# Nanobody edits against a Bacillota acyl carrier protein

The nanobody covered a mostly helical patch on an acyl carrier protein from Bacillota, where acidic side chains surround a stretch of leucine, valine, methionine and tyrosine. All structures and binding effects here were model predictions, and experiments might show something different.

Target sequence: MVLEKVIELLAEYKECDSSEIKADSTFDELELDSLDTVDLLMSFEDEFNVQLEMSEEIKTVADIVAVIEKQLA

Starting nanobody: QVQLVESGGGSVQAGGSLRLSCAASGTTSSIKVMGWFRQAPGKEREGVAALLTSGGYTYYADSVKGRFTVSLDNAKNTVYLQMNSLKPEDTALYYCAANERYFVYRFRESFVAYWGQGTQVTVSA

Computed backbone of the complex, before any changes:
């Protein structure tokens, strides 16, 4: 559920098909810079009603999903 | 459905000021970002300024920073663009825009859910 919604938001932002985005996709591979990431984090925070911070440890789609799931637990 | 109605455009000499207004009506609770784009003759439409309707962040294009101020009157669902120290290169058709996602740091035309009709701003040397 969280993974699927995160992928949907990423695909909306990238203007691409959701099938092009995988859990192991990196933000670098998706060509997302720091400004893109701020916009996306705000949208994730709104969608899941959580608070998120940028971290060097967050590099893949799966990483952000894990952070979100931990806060929802 | 949301409708956006701009006003306040006109002609001014370089160094002058204008204030644009954009009133939003309809189901405005879905709007997360409001702002302004502009299109000069022969150029692509570009983002000028935008704000989160919840507050906190305002976007400005580098070319207008320090001269333009975007603001919102939530009670009236009206966004304003105060344009000071106007230059001839600011001449363009200015469009009010609204997004339904929190996409403001990258203020892209493709994210716009609702557009106004445009209001002309002309700055003479």
């Amino acid at each position: 559920m969280v993974l699927e919604k995160v992928i949907e938001l990423l695909a909306e932002y990238k203007e691409c098909d959701s099938s092009e985005i995988k859990a192991d996709s990196t933000f670098d591979e998706l060509e997302l810079d720091s400004l893109d990431t701020v916009d996306l984090l705000m949208s994730f925070e709104d969608e899941f009603n959580v608070q998120l911070e940028m971290s060097e440890e967050i590099k893949t789609v799966a990483d952000i999903v894990a952070v979100i799931e931990k806060q929802l637990a | 459905q949301v409708q956006l109605v701009e006003s306040g455009g006109g002609s001014v000499q370089a160094g002058g000021s204008l204030r644009l207004s954009c009133a939003a009506s309809g189901t405005t609770s879905s709007i997360k970002v409001m702002g302004w784009f502009r299109q000069a003759p022969g150029k692509e439409r570009e983002g000028v300024a935008a704000l989160l309707t919840s507050g906190g962040y305002t976007y400005y294009a580098d070319s207008v920073k320090g001269r333009f101020t975007v603001s919102l009157d939530n009670a009236k669902n009206t966004v304003y663009l105060q344009m000071n120290s106007l230059k001839p290169e600011d001449t363009a058709l200015y469009y009010c825009a609204a997004n339904e996602r929190y996409f403001v740091y990258r203020f892209r035309e493709s994210f716009v859910a609702y557009w106004g009709q445009g209001t002309q701003v002309t700055v003479s040397a």

Residues are numbered sequentially along each chain, without an antibody numbering scheme. The starting binder made its contacts through its CDR3 loop, spanning the target's Leu9 to Glu15 and Asp33 to Asp46. Each mutant carried one binder edit, made on the best design so far, the incumbent, and was compared with it.

## Leucine in place of Arg101

Arg101, in CDR3, lay against the target's Leu9 and Glu12 and formed a salt bridge with the latter. Introducing leucine gave no real shift in predicted binding, and the edit was set aside. Leucine still touched Glu12, while the binder's Arg108 gained a salt bridge to the target's Glu15, among other changes. The original charge pair seemed dispensable.

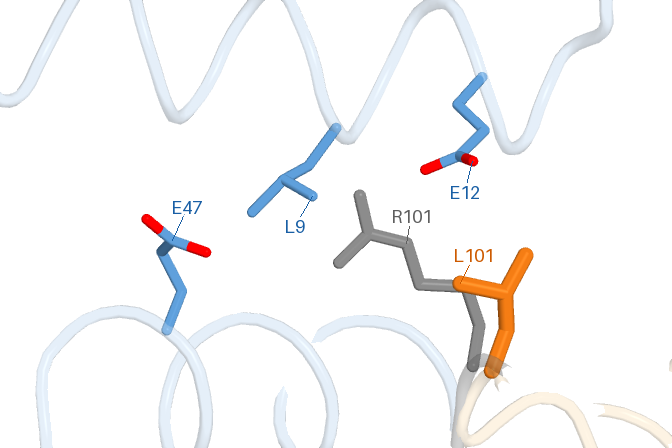
Leucine (orange) in place of Arg101 (gray), with the target's Leu9, Glu12 and Glu47 in blue. Throughout, dashed lines are the polar contacts of just the one model drawn; the text goes by what most predictions agree on, which may be fewer bonds.

## Lysine in place of Tyr105

Tyr105 rested on the target's Leu35, Val38, Asp39 and Met42, and its backbone hydrogen-bonded to Asp39. Under lysine, modelled binding was essentially unaffected, so the incumbent stayed. Lysine kept the backbone bond but gave up Val38 and Met42. The binder's CDR2 may have compensated, with Leu52 reaching Met42 and Tyr57 reaching both.

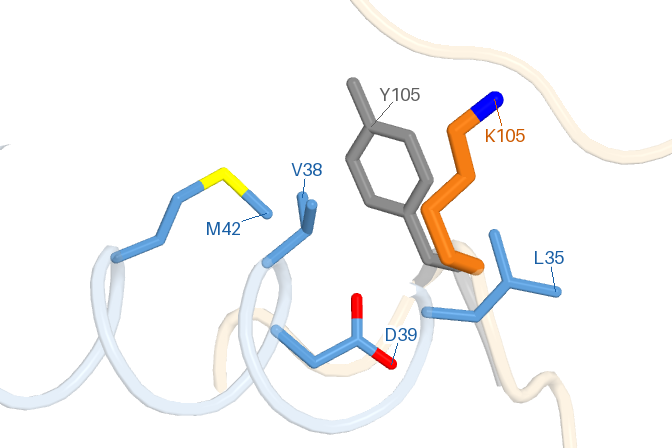
Lysine in place of Tyr105, beside the target's Leu35, Val38, Asp39 and Met42.

## Phenylalanine in place of Tyr105

This edit removed only the hydroxyl from the ring that covered the target's Leu35, Val38, Asp39 and Met42. As a result, predicted affinity increased, and the mutant became the incumbent. Phe105 kept the backbone bond and all those neighbours except Met42, which the binder's Leu52 and Tyr57 took up. Lysine had drawn in CDR2 too, so the advantage probably came from keeping a nonpolar ring against Leu35 and Val38.

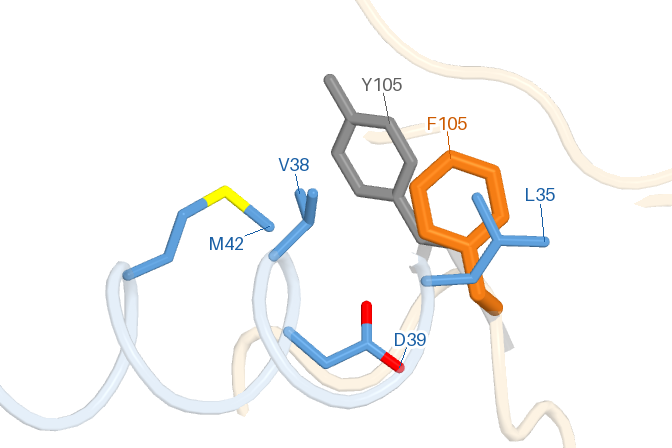
Phenylalanine in place of Tyr105, beside the target's Leu35, Val38, Asp39 and Met42.

## Glycine in place of Ser110

Ser110, further along CDR3, hydrogen-bonded to the target's Glu15. Glycine was expected to weaken binding and was not kept. It hardly grazed Glu15, so the likely cost was the lost bond, perhaps along with a floppier loop.

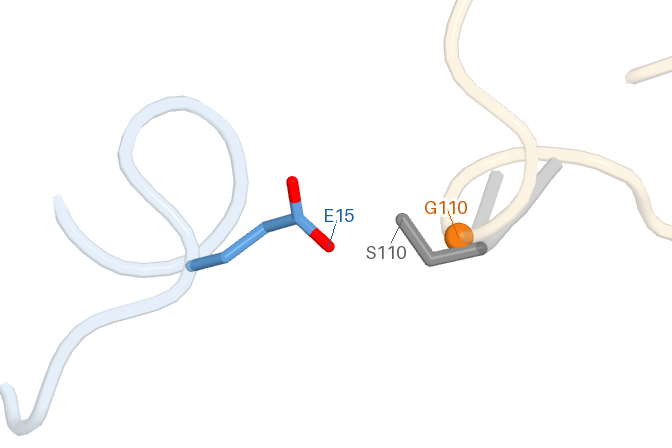
Glycine in place of Ser110, near the target's Glu15.

## Aspartate in place of Ser29

Ser29 sat in CDR1 and had no lasting contact with the target. With aspartate, the binder appeared to bind just as tightly in the model, and serine stayed. The new charge also made no steady contact, and was presumably too remote from the acidic surface to matter.

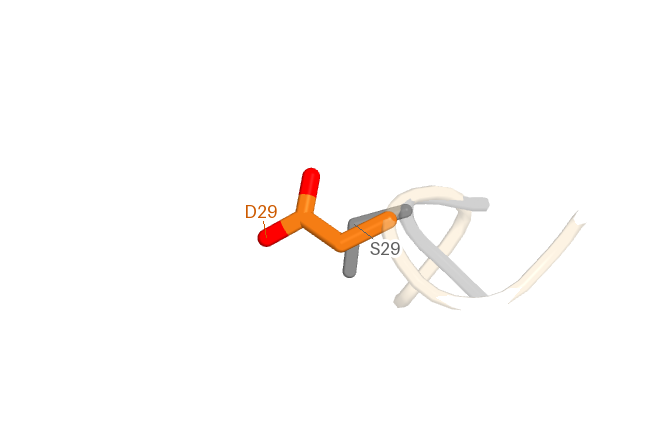
Aspartate in place of Ser29, with no target residue near enough to draw.

## Lysine in place of Val104

Val104 hydrogen-bonded to the target's Asp39 through its backbone. When lysine was introduced, predicted binding weakened sharply, and the edit was dropped. The mutant could not be placed reliably on the target, so no contacts explained the loss. A long, charged side chain may have disturbed the loop where it met Asp39.

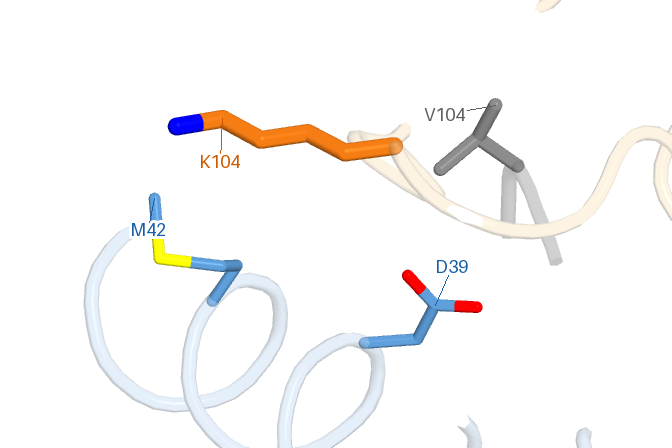
Lysine in place of Val104, near the target's Asp39 and Met42.

## Proline in place of Tyr102

Tyr102 leaned on the target's Met42 and Asp46. Introducing proline gave an improvement in computed binding, and this mutant took over as incumbent. Pro102 sat against Met42 and Ser43, while Lys32 in the binder's CDR1 formed a salt bridge with Asp46. The compact ring plausibly stiffened CDR3 and left Asp46 open to the lysine.

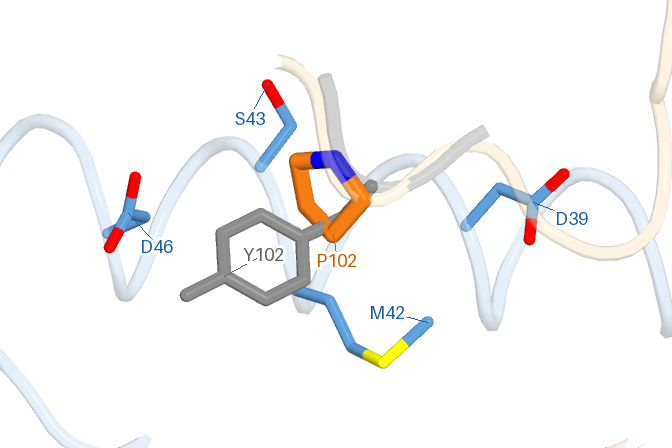
Proline in place of Tyr102, beside the target's Met42, Ser43 and Asp46.

## Glutamine in place of Pro102

Pro102 touched the target's Met42 and Ser43. Under glutamine, predicted binding was far worse, and proline remained. Gln102 touched Met42 and hydrogen-bonded to Asp46, but the binder's Tyr57 came away from the target's Val38 and Met42. The added bond apparently could not make up for a looser, differently seated loop.

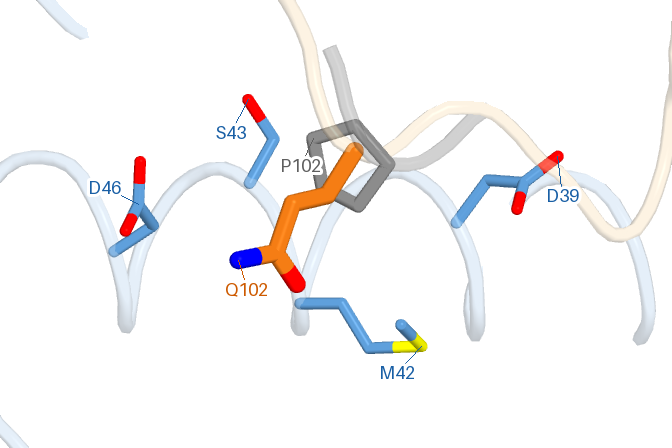
Glutamine in place of Pro102, beside the target's Met42, Ser43 and Asp46.

## Leucine in place of Asn99

Asn99, near the start of CDR3, had no steady hold on the target. As a result of the edit, modelled affinity increased, and leucine was carried forward. Leu99 made no steady contact either, but the binder's Arg106 regained a salt bridge to the target's Asp33, and Arg108 replaced Arg106 in bonding to the backbone of Tyr13. The effect was probably indirect, perhaps through better support for the loop.

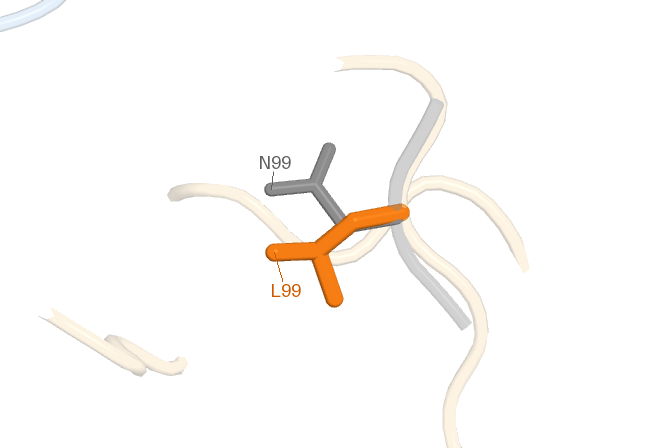
Leucine in place of Asn99, with no target residue near enough to draw.

## Phenylalanine in place of Pro102

This edit put an aromatic ring where proline met the target's Met42 and Ser43. It was expected to weaken binding greatly and was discarded. Phe102 reached Met42 and Asp46, while the binder's Leu52 and Tyr57 lost their hold on the target. Tyrosine, glutamine and phenylalanine had all extended to Asp46 and all trailed proline, suggesting that the position suited a small, rigid residue.

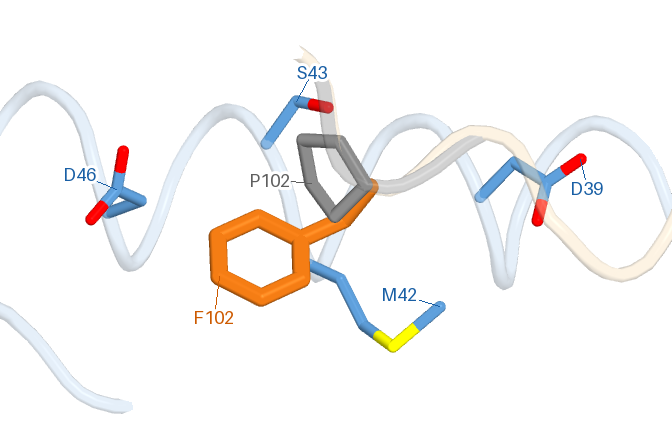
Phenylalanine in place of Pro102, beside the target's Met42, Ser43 and Asp46.

## Tryptophan in place of Phe103

Phe103 lay among the target's Tyr13, Asp39 and Ser43. With tryptophan, the binder appeared to bind more tightly in the model, making this the new incumbent. Trp103 kept those neighbours, reached Glu12, and hydrogen-bonded to Ser43 and the backbone of Asp39. The indole's larger face and NH donor likely suited this partly polar site, even though the binder's Arg101 lost a salt bridge to the target's Glu47.

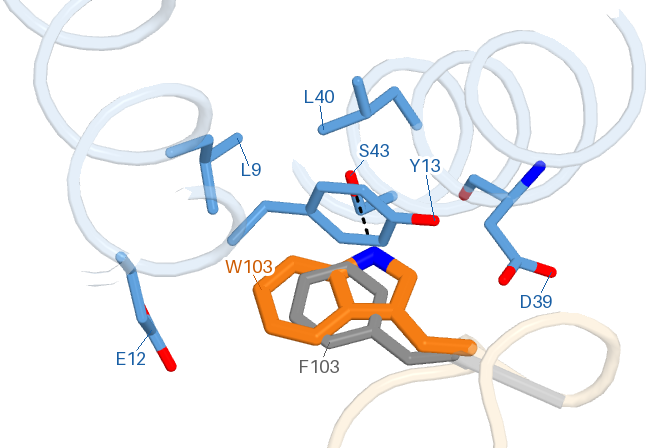
Tryptophan in place of Phe103, among the target's Glu12, Tyr13, Asp39 and Ser43.

## Isoleucine in place of Arg106

Arg106 touched the target's Tyr13 and Asp36, formed salt bridges with Asp33 and Asp36, and bonded to Asp39 through its backbone. When isoleucine was introduced, predicted binding weakened, so arginine stayed. Ile106 kept the backbone bond and lay against Leu35 and Asp36, but lost Tyr13 and the salt bridges. Nonpolar contact seemed a poor substitute for positive charge beside these aspartates.

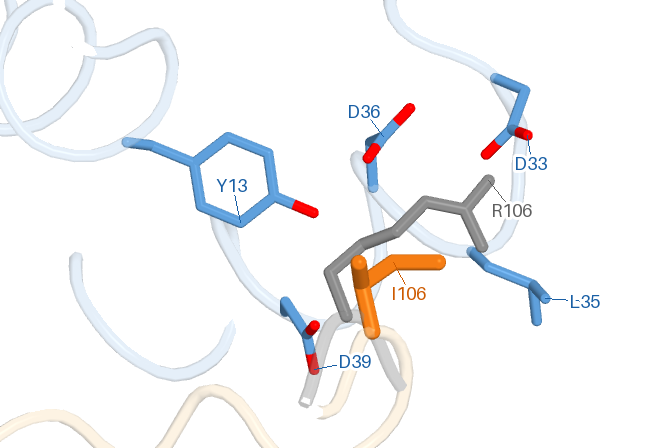
Isoleucine in place of Arg106, among the target's Tyr13, Asp33, Leu35, Asp36 and Asp39.

## Tyrosine in place of Val104

Val104 still met the target through its backbone bond to Asp39. Introducing tyrosine gave a steep decline in predicted binding, and the incumbent stood. Tyr104 kept that bond and touched Met42, but the binder's Tyr57 lost the target's Val38 and Met42, and Phe111 lost Glu15. Together with the lysine result, this suggested little room for a side chain larger than valine.

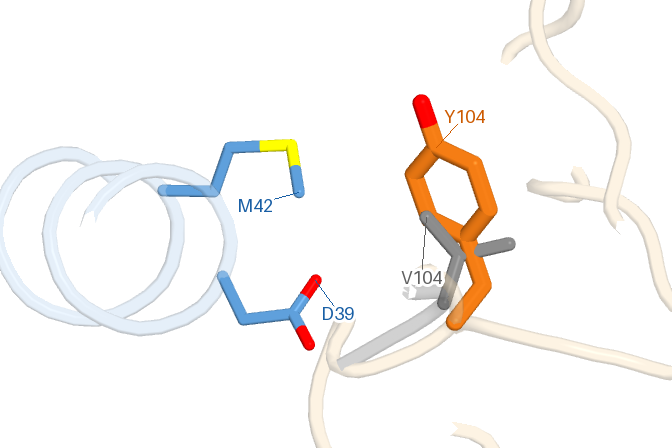
Tyrosine in place of Val104, near the target's Asp39 and Met42.

## Lysine in place of Arg101

In the incumbent, Arg101 formed a salt bridge with the target's Glu12. Under lysine, computed binding was about the same, and arginine was retained. Lys101 preserved the bridge and also touched Leu9. Since leucine had been neutral too, the position looked tolerant.

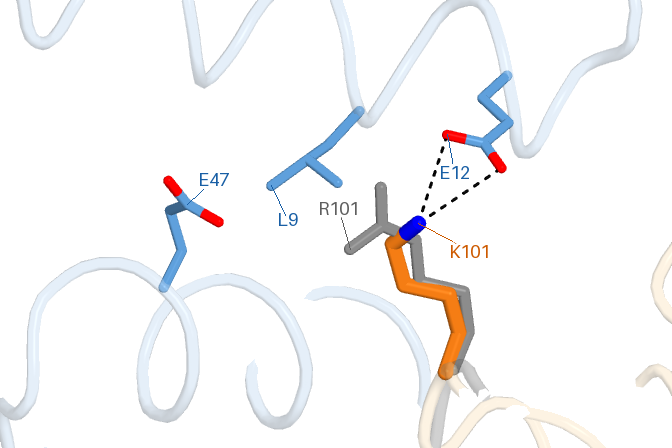
Lysine in place of Arg101, near the target's Leu9, Glu12 and Glu47.

## Valine in place of Trp103

Trp103 covered the target's Glu12, Tyr13, Asp39 and Ser43, hydrogen-bonding to the last two. As a result of the edit, predicted affinity decreased, and tryptophan stayed. Val103 touched only Tyr13, and the binder's Arg106 lost its bridge to the target's Asp33. Valine was probably too small to fill the site, and its side chain could not hydrogen-bond.

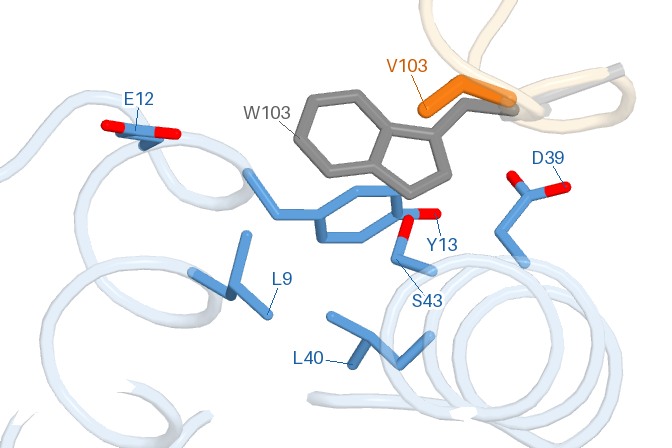
Valine in place of Trp103, among the target's Glu12, Tyr13, Asp39 and Ser43.

## Lysine in place of Trp103

Here a flexible, charged chain replaced the indole lying between the target's Glu12, Tyr13, Asp39 and Ser43. Lysine was expected to weaken binding severely and was not kept. No dependable bound arrangement emerged, leaving no contacts to interpret. Across the variants tried, the site appeared to need a broad aromatic face, for which positive charge was no substitute.

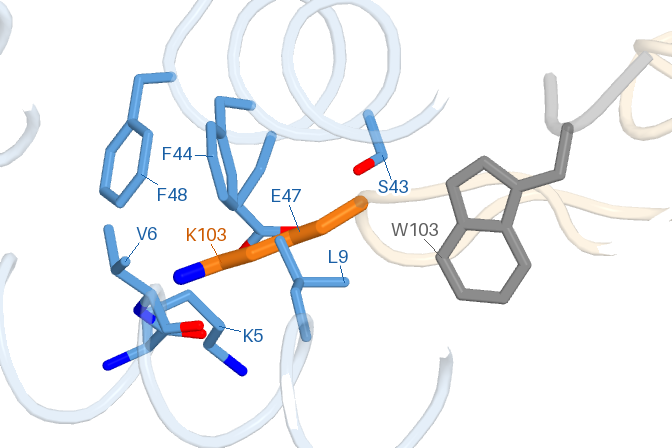
Lysine in place of Trp103, laid onto the incumbent's pose near the target's Leu9, Ser43, Phe44 and Glu47.

## The resulting design

The best design carried leucine in place of Asn99, proline in place of Tyr102, tryptophan in place of Phe103 and phenylalanine in place of Tyr105. It was predicted to bind far better than the starting nanobody, and its interface was modelled with confidence.

Final sequence: QVQLVESGGGSVQAGGSLRLSCAASGTTSSIKVMGWFRQAPGKEREGVAALLTSGGYTYYADSVKGRFTVSLDNAKNTVYLQMNSLKPEDTALYYCAALERPWVFRFRESFVAYWGQGTQVTVSA

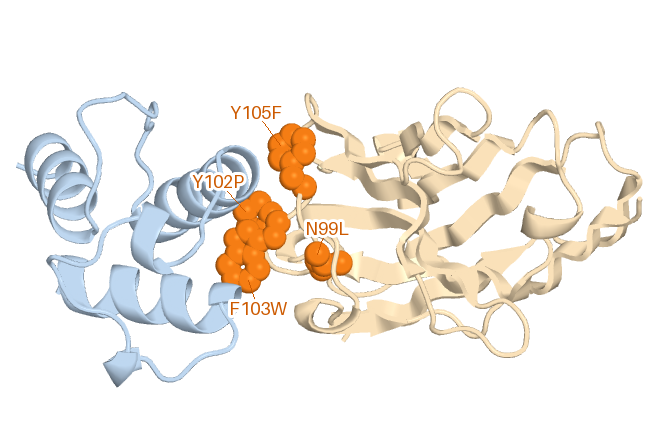
The final complex, with the target pale blue, the binder pale orange and the changed side chains as orange spheres.

## What the predictions favored on this surface

The predictions favored an interface built on binder positions 102 to 106, with the backbone of 104 to 106 bonded to the target's Asp39. The preferred side chains were rigid proline at 102, tryptophan at 103 between the target's Tyr13 and Ser43, compact valine at 104, phenylalanine at 105 against Leu35 and Val38, and arginine at 106 facing Asp33 and Asp36. Around this core, they favored a hydrogen-bonding serine at 110 for the target's Glu15 and leucine at the non-contacting position 99. Binder positions 29 and 101 tolerated the edits tried.

The predictions argued against longer side chains at 102 and 104, which tended to cost CDR2 its contact with the target's Val38 and Met42, and against giving up the aromatic ring at 103 or the charge at 106. Although the target was acidic, no lysine edit improved predicted binding, and those at 103 and 104 were very costly.